# Minibinder design review: a YgjP-like metallopeptidase domain

The target was the YgjP-like metallopeptidase domain-containing protein from Candidatus Uhrbacteria.

Target sequence: MTYLEHLGVRRRVIVTNERPSQLVSLSDTTLVLFVAAPLAAEASSVLARWQEREARRYLTARVRALSEKTGLMARRLSFRRQRSRWGSCNHCGDVSLNLGLMALPPELIDYVIIHELSHTKHMNHSKAFWREVQCHCPYAKRLDKALRKKRHP

Starting binder: MPSEENILRLSRLERKDGVIFFYFSSRSGRTLMVPFEADESPEQIRRVLRKLAEYLPLDLGEDVERAI

The predicted pose of the binder on its target:
């Protein structure tokens, strides 16, 4: 546990017993995560708890912003860590997002959110569904292709 | 000025799985572990450590330069 992907950028993980666990920007290209761990063996669990907290905070805010922009609303938003998909939407409009989205660049995260929000109007991947997605995300097909090359963490 | 007991000094290097770990410690029990990928240049390593020294009482003397 020395580096992690966060919002599409490889970040250095620094372990210390001196500072609270926090994400700090040292420069435009250098973002570090201080992990407050009195014992090195605890650093992984501290990091995992921090990552989940940050994912929930970031993704909730993005869903809210994109819902306002698009007019598409989820009935319920939940978060899971999954190996098989980045997100889902059921016929009731309940959206679930993979916590692993946090490793992706913001453009791909936004695409996934818009994709799932568009399912609140169009459950199938019909022409109407793709028109809805592309209305809000003009490069949706290119982004979908790029997303398929990413592995779920 | 930070007191002498709080200064973080290089105490150990470890190379494992293509990563170089710089361990710093102080007499007061403060600890810091900074990882670098083996292909990071001396200049890149120096830049990160100098920037960290702005936040922490980090000794970047001759021992650190020899390790880079």
């Amino acid at each position: 546990m020395t580096y992690l992907e966060h919002l599409g950028v490889r970040r250095r993980v620094i372990v210390t017993n001196e500072r609270p666990s926090q994400l700090v920007s040292l420069s435009d290209t250098t973002l570090v995560l201080f992990v407050a761990a009195p014992l090195a063996a605890e650093a992984s669990s501290v990091l995992a708890r921090w990552q989940e907290r940050e994912a929930r905070r970031y993704l909730t805010a993005r869903v809210r912003a994109l819902s306002e922009k698009t007019g598409l609303m989820a009935r319920r938003l939940s978060f899971r860590r999954q190996r098989s998909r980045w997100g889902s939407c059921n016929h009731c409009g309940d959206v679930s997002l993979n916590l692993g989205l946090m490793a992706l660049p913001p453009e791909l995260i936004d695409y996934v959110i818009i994709h799932e929000l568009s399912h609140t109007k169009h459950m199938n991947h019909s022409k109407a569904f793709w028109r809805e997605v592309q209305c809000h995300c003009p490069y949706a097909k290119r982004l979908d292709k790029a997303l398929r090359k990413k592995r779920h963490p | 000025m930070p007191s002498e007991e709080n200064i973080l000094r290089l105490s150990r290097l470890e190379r494992k799985d293509g990563v170089i770990f710089f361990y710093f410690s102080s007499r007061s029990g403060r600890t810091l572990m900074v990882p670098f990928e083996a292909d990071e240049s001396p200049e890149q390593i120096r830049r990160v450590l100098r920037k960290l020294a702005e936040y922490l009482p980090l000794d970047l003397g001759e021992d650190v330069e020899r390790a880079i």

Nothing was measured in a laboratory; all structures and effects on binding were computed.

## 1. Arginine 30 to tyrosine

Binder Arg30 formed a salt bridge with target Glu18. The predicted verdict on tyrosine was essentially unchanged binding, and it was not kept. The ring lay against target Asn17 and Glu18, perhaps offsetting the loss of both the salt bridge and binder Thr31's side-chain hydrogen bond to Asn17.

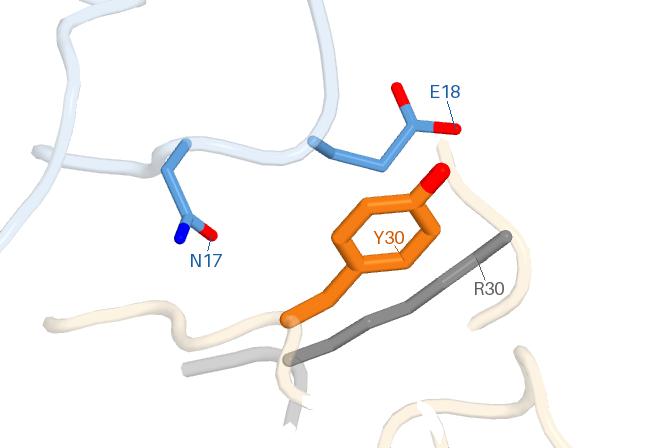
Arginine 30 to tyrosine near target Asn17 and Glu18, with the old side chain gray, the new one orange and target residues blue. Dashes in these pictures mark polar contacts in a single prediction; some don't hold up in repeat predictions, and the text doesn't count them.

## 2. Proline 35 to aspartate

Binder Pro35 rested against target Thr2, Arg12 and Val13, with backbone hydrogen bonds to Tyr3 and Arg12. Once aspartate was introduced, the design became a far weaker predicted binder. No reliable pose emerged, possibly because a charged group suited this snug site poorly.

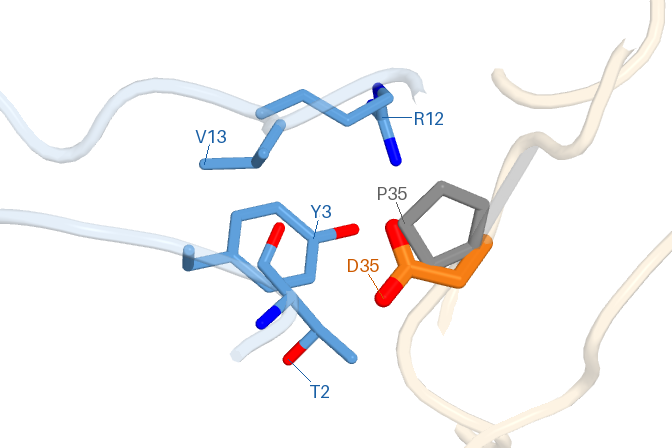
Proline 35 to aspartate, overlaid on the earlier pose, with target Thr2, Tyr3, Arg12 and Val13.

## 3. Proline 35 to histidine

The same proline, seated against target Thr2, Arg12 and Val13, became histidine. This candidate was predicted to be strongly affinity-lowering. Its placement was also uncertain, suggesting that another ring could not replace proline's compact shape and backbone restraint.

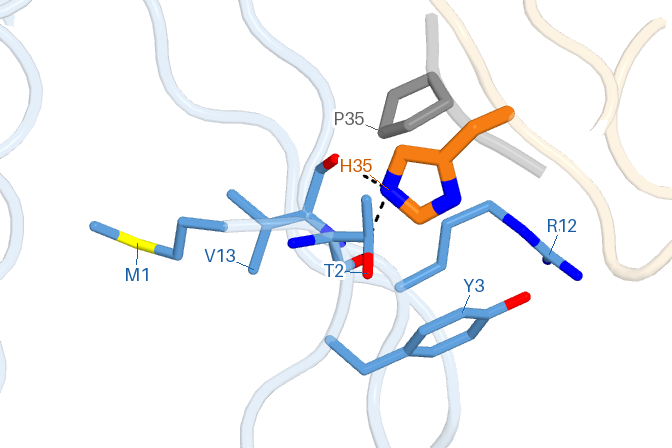
Proline 35 to histidine near target Thr2, Tyr3, Arg12 and Val13.

## 4. Threonine 31 to arginine

Binder Thr31 hydrogen-bonded to target Thr16 and Asn17 through backbone atoms, and to Asn17 through its hydroxyl. The modelled consequence of arginine was weakened binding. Backbone bonding survived, so the missing hydroxyl was a plausible cause.

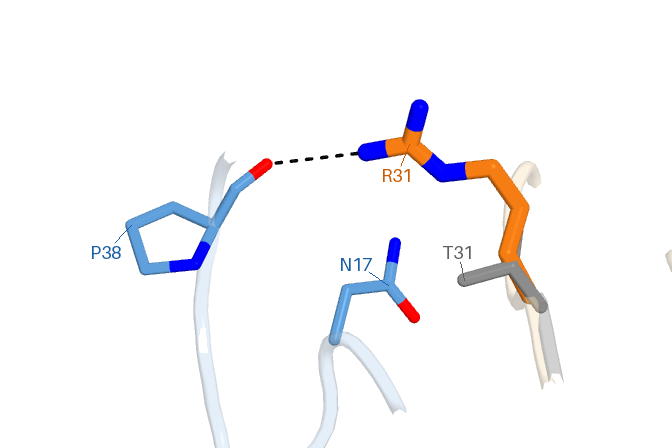
Threonine 31 to arginine near target Asn17 and Pro38.

## 5. Valine 19 to phenylalanine

Binder Val19 only grazed target Thr2. For this binder, phenylalanine was predicted to help binding, and the candidate became the running best. The ring reached both Thr2 and Tyr3 of the target, and that added packing apparently outweighed a lost backbone hydrogen bond between binder Glu37 and Tyr3.

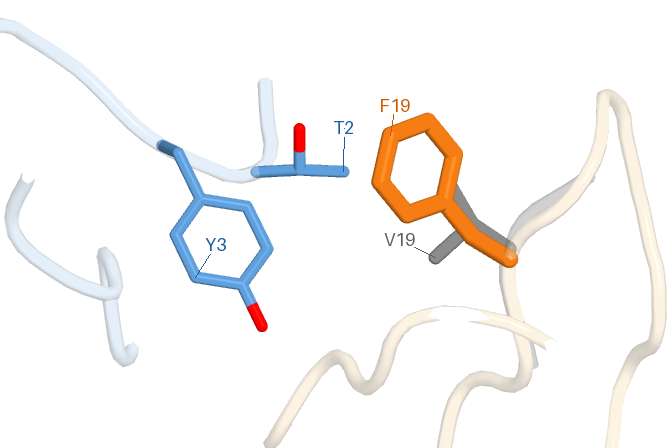
Valine 19 to phenylalanine near target Thr2 and Tyr3.

## 6. Lysine 51 to glutamine

Binder Lys51, in the first helix, lay against target Leu26. Introduced into the running best, glutamine produced a predicted gain in binding and was carried forward. It touched the same leucine, so the contacts did not explain the gain; a neutral side chain may have suited this arginine-rich target better.

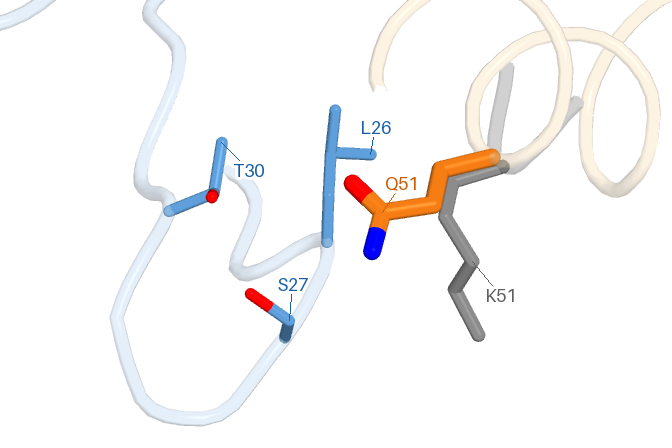
Lysine 51 to glutamine near target Leu26, Ser27 and Thr30.

## 7. Proline 35 to alanine

Binder Pro35 still sat against target Thr2, Arg12 and Val13. The computed verdict on alanine was greatly reduced binding, with no dependable pose. Since alanine is small and uncharged, bulk or charge alone could not explain this position's sensitivity. Proline's own shape and rigidity probably mattered.

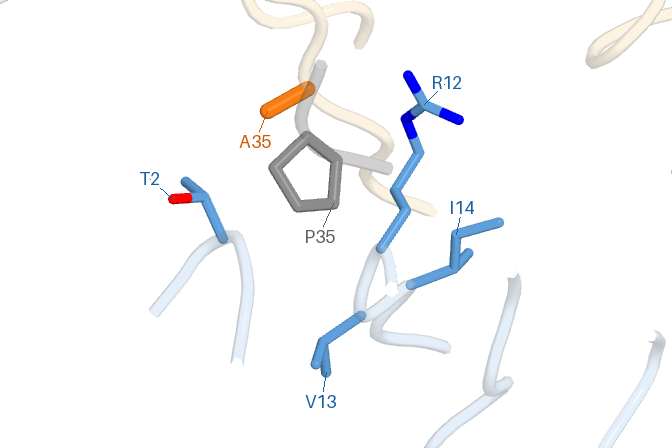
Proline 35 to alanine near target Thr2, Arg12, Val13 and Ile14.

## 8. Phenylalanine 19 to glutamine and threonine 31 to arginine

Binder Phe19 covered target Thr2 and Tyr3, while Thr31 bonded to target Thr16 and Asn17. With both mutations, the design became a much weaker predicted binder. Gln19 traded the ring's packing for a hydrogen bond to Thr2, and Arg31 leaned on Asn17 without a side-chain bond. Arginine had been unfavorable alone, but both mutations may have contributed.

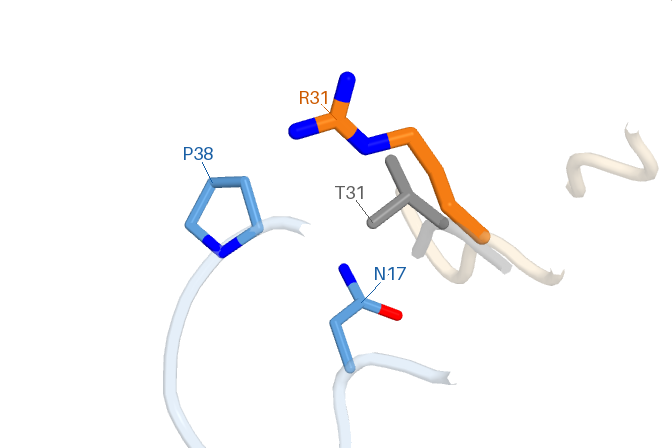
Threonine 31 to arginine near target Asn17 and Pro38.

## 9. Tyrosine 55 to lysine

Binder Tyr55 contacted target Val24 and Leu26 and made a backbone hydrogen bond with Arg19. The lysine candidate was predicted to be affinity-lowering. Only the Leu26 contact remained, and a positive charge near target Arg19 may have been unwelcome.

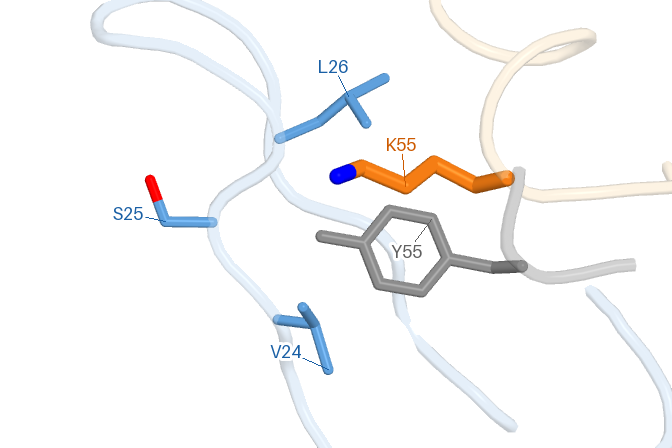
Tyrosine 55 to lysine near target Val24, Ser25 and Leu26.

## 10. Phenylalanine 19 to leucine and phenylalanine 36 to leucine

Binder Phe19 lay on target Thr2 and Tyr3, and Phe36 on target Arg12. The modelled consequence of two leucines was severely weakened binding. Leu19 kept both partners, Leu36 only brushed Tyr3 and Arg12, and the binder's helix lost some packing. Flat aromatic faces may have fitted better, though neither mutation was isolated.

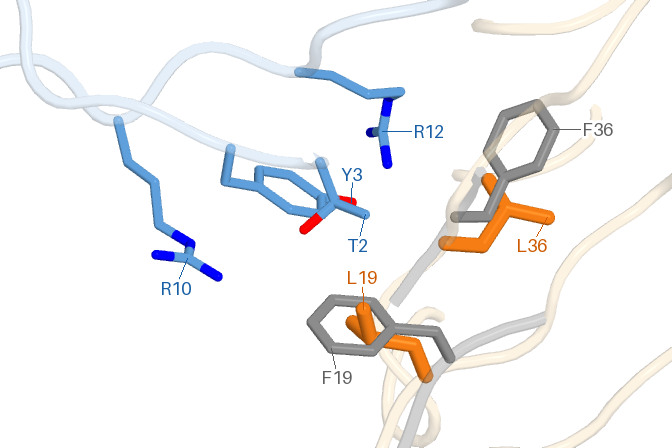
Phenylalanines 19 and 36 to leucine near target Thr2, Tyr3, Arg10 and Arg12.

## 11. Glutamine 51 to arginine

Binder Gln51 rested on target Leu26. For this binder, arginine was predicted to hinder binding. It kept that contact and added a hydrogen bond to Leu26's backbone, while binder Leu56 shifted from target Arg19 to Phe34. Both lysine and arginine had now trailed glutamine, suggesting that positive charge was disfavored here.

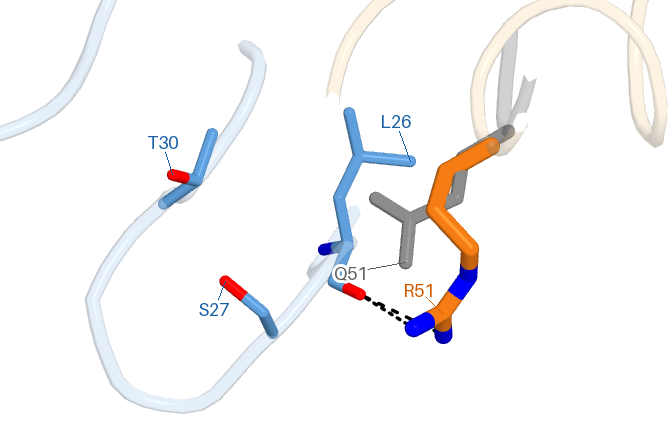
Glutamine 51 to arginine near target Leu26, Ser27 and Thr30.

## 12. Glutamate 40 to tryptophan

Binder Glu40, in a loop, hydrogen-bonded to target Tyr3 and formed a salt bridge with Arg12. Introduced into the running best, tryptophan produced almost no net change in predicted binding and was not adopted. Its ring lay against Arg12, perhaps compensating for the polar bonds and for binder Val48's lost contact with that arginine.

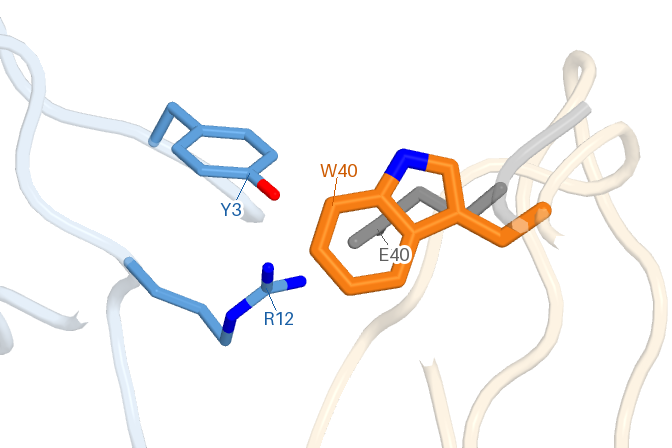
Glutamate 40 to tryptophan near target Tyr3 and Arg12.

## 13. Threonine 31 to valine

Binder Thr31 offered its hydroxyl to target Asn17, alongside backbone bonds to Thr16 and Asn17. The predicted verdict on valine was sharply reduced binding. The backbone bonds persisted, but the side-chain bond vanished and binder Leu52 left target Phe34. Valine nearly matches threonine in shape, which again pointed to the hydroxyl.

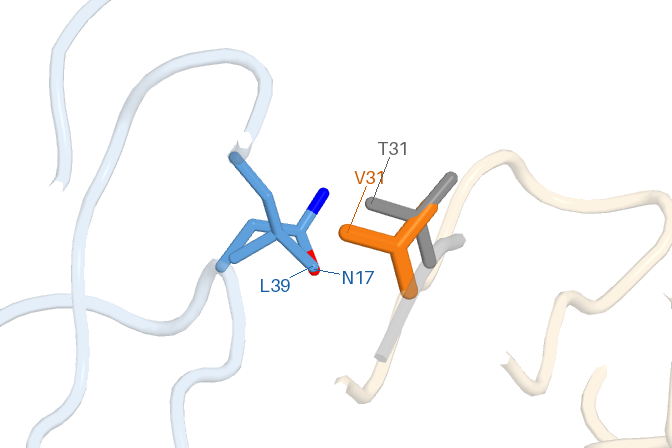
Threonine 31 to valine near target Asn17 and Leu39.

## 14. Leucine 32 to phenylalanine and valine 48 to serine

Binder Leu32 contacted target Ile14 and Thr16, and Val48 contacted target Arg12. Once both were replaced, the design became a far weaker predicted binder, with no trustworthy pose. Crowding at position 32, lost nonpolar surface at 48, or both could have been responsible.

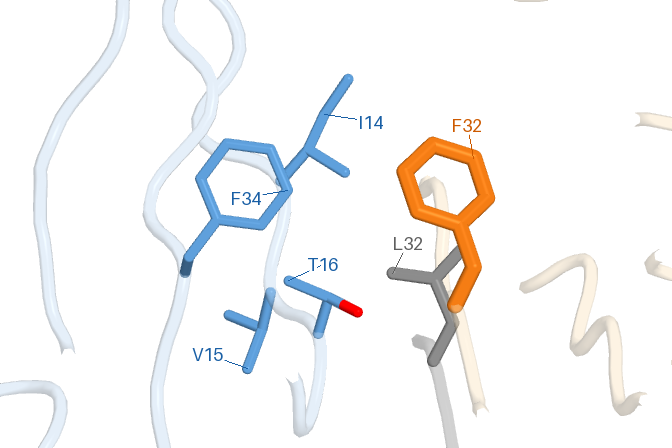
Leucine 32 to phenylalanine near target Ile14, Val15, Thr16 and Phe34.

## 15. Glutamate 37 to aspartate and tyrosine 55 to glutamate

Binder Glu37 touched target Tyr3 and formed a salt bridge with Arg10; Tyr55 engaged target Arg19, Val24 and Leu26. The pair was predicted to be affinity-enhancing, and the candidate became the running best. Asp37 kept the same partners, and Glu55 gave up only Val24. Added negative charge near target Arg19 may have helped, but no new salt bridge appeared and neither mutation was tested alone.

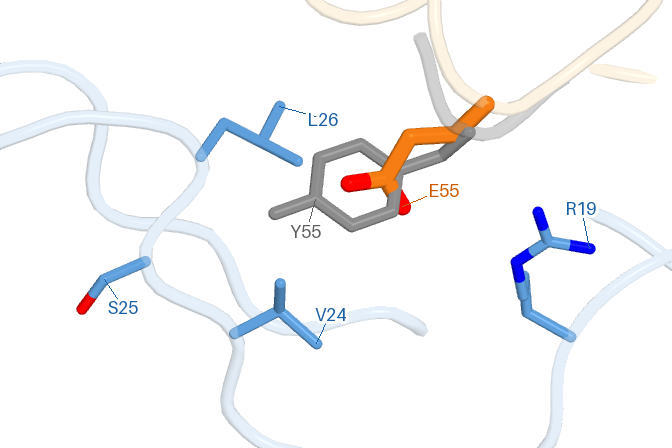
Tyrosine 55 to glutamate near target Arg19, Val24, Ser25 and Leu26.

## 16. Valine 48 to alanine

Binder Val48 now touched target Arg12 and Thr30. The computed consequence of alanine was weakened binding. Ala48 scarcely reached Arg12, binder Gln51 lost the hydrogen bonds it had by then formed with target Ser27 and Thr30, and binder Glu55 lost its bond to target Arg19. Valine's bulk probably helped seat the helix.

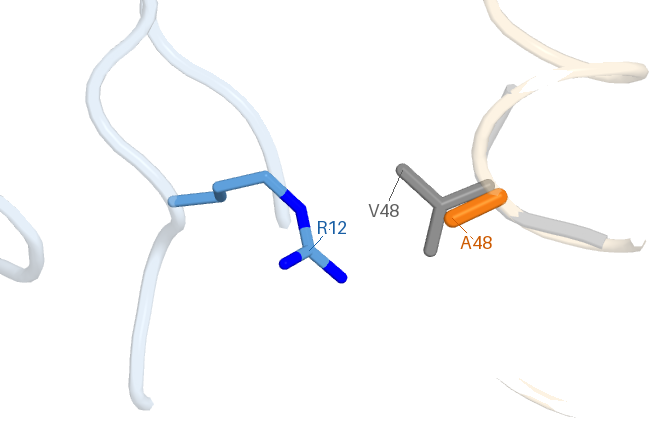
Valine 48 to alanine near target Arg12, with the old binder overlaid on the new pose.

## 17. Proline 35 to lysine and glutamate 55 to glutamine

Binder Pro35 nestled against target Thr2, Arg12 and Val13, while Glu55 engaged target Arg19 and Leu26. For this binder, the pair was predicted to hinder binding severely. Lys35 hydrogen-bonded to Thr2 but lost packing on Arg12 and Val13, and Gln55 lost the Arg19 bond. Binder Phe19 and Phe21 also came off the target's N-terminus. Earlier results made the proline's removal the likelier cause, without excluding Gln55.

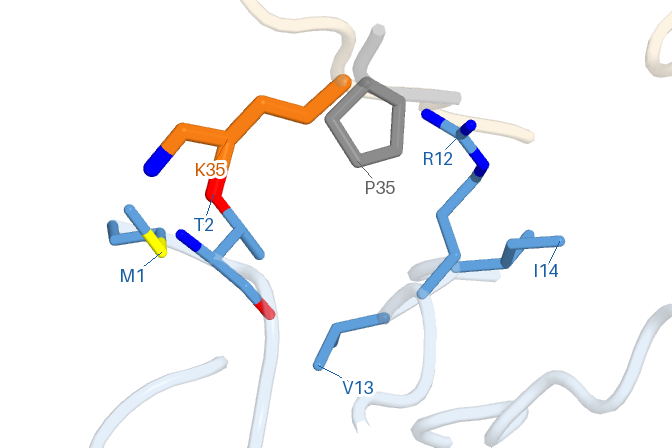
Proline 35 to lysine near target Thr2, Arg12, Val13 and Ile14.

## 18. Leucine 52 to proline

Binder Leu52 sat in a hydrophobic patch formed by target Ile14, Leu26 and Phe34. Introduced into the running best, proline produced a large predicted loss in binding. The pose changed, and Pro52 made no lasting contact with the target. The mutation probably both emptied the patch and distorted the helix.

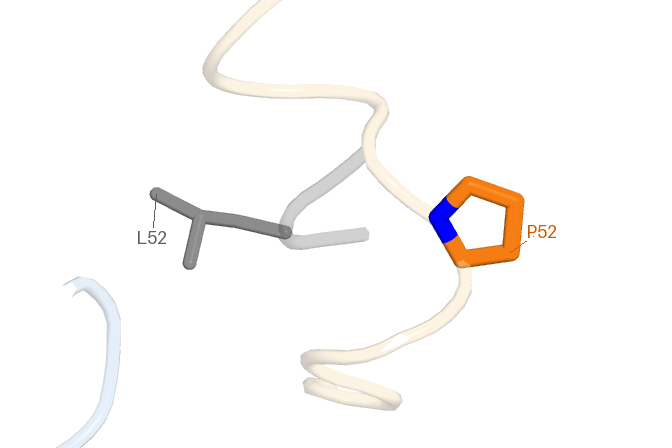
Leucine 52 to proline, with the old binder overlaid on the new pose.

## 19. Phenylalanine 19 to glutamine

Binder Phe19, lying across target Thr2 and Tyr3, was this time mutated alone. The predicted verdict was greatly reduced binding. Gln19 touched and hydrogen-bonded to Thr2 but left Tyr3, and binder Leu32, Val48 and Glu55 also lost contacts. A polar bond apparently could not replace the ring's packing.

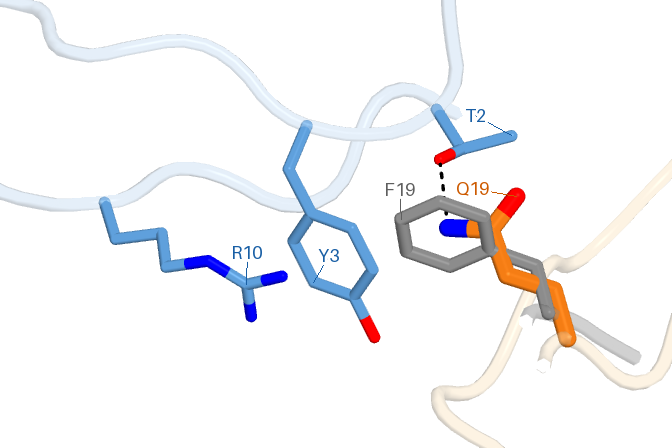
Phenylalanine 19 to glutamine near target Thr2, Tyr3 and Arg10.

## What the predictions favored

The best design was candidate 15, which carried Phe19, Asp37, Gln51 and Glu55. It had a confidently modelled interface and was predicted to bind far better than the starting design.

Final binder: MPSEENILRLSRLERKDGFIFFYFSSRSGRTLMVPFDADESPEQIRRVLRQLAEELPLDLGEDVERAI

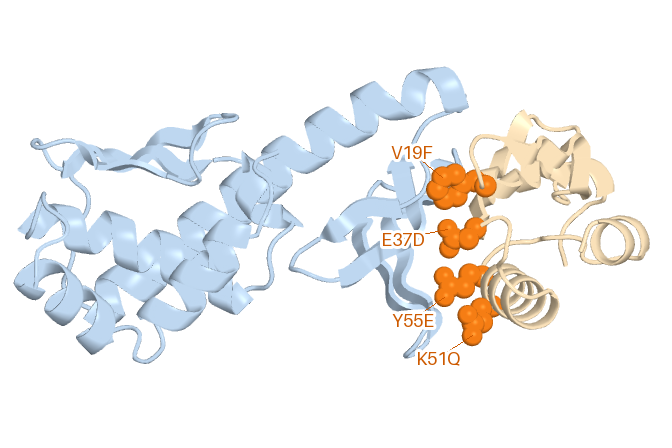
The final complex, with the target pale blue, the binder pale orange and mutated side chains as orange spheres.

The predictions favored a binder strand paired with the target's backbone, from Met33 against target Val15 to Thr31 against target Asn17. Along it, they preferred proline at 35 and threonine at 31, whose hydroxyl bonded to the backbone of target Pro38 in the final model. Nonpolar packing came from binder Phe19 over target Thr2 and Tyr3, Val48 against target Arg12 and Thr30, and Leu52 in the hydrophobic patch. Binder Leu32 and Phe36 looked worth keeping, though each was changed only in a pair.

Neutral glutamine was preferred at binder position 51, and Asp37 with Glu55 was favored as a pair. The salt bridges from binder positions 30 and 40 could each be exchanged for aromatic packing at little predicted cost. The models argued against replacing Pro35, removing the hydroxyl at 31, making 19 polar, shrinking 48, putting proline at 52, or placing positive charge at 51 or 55.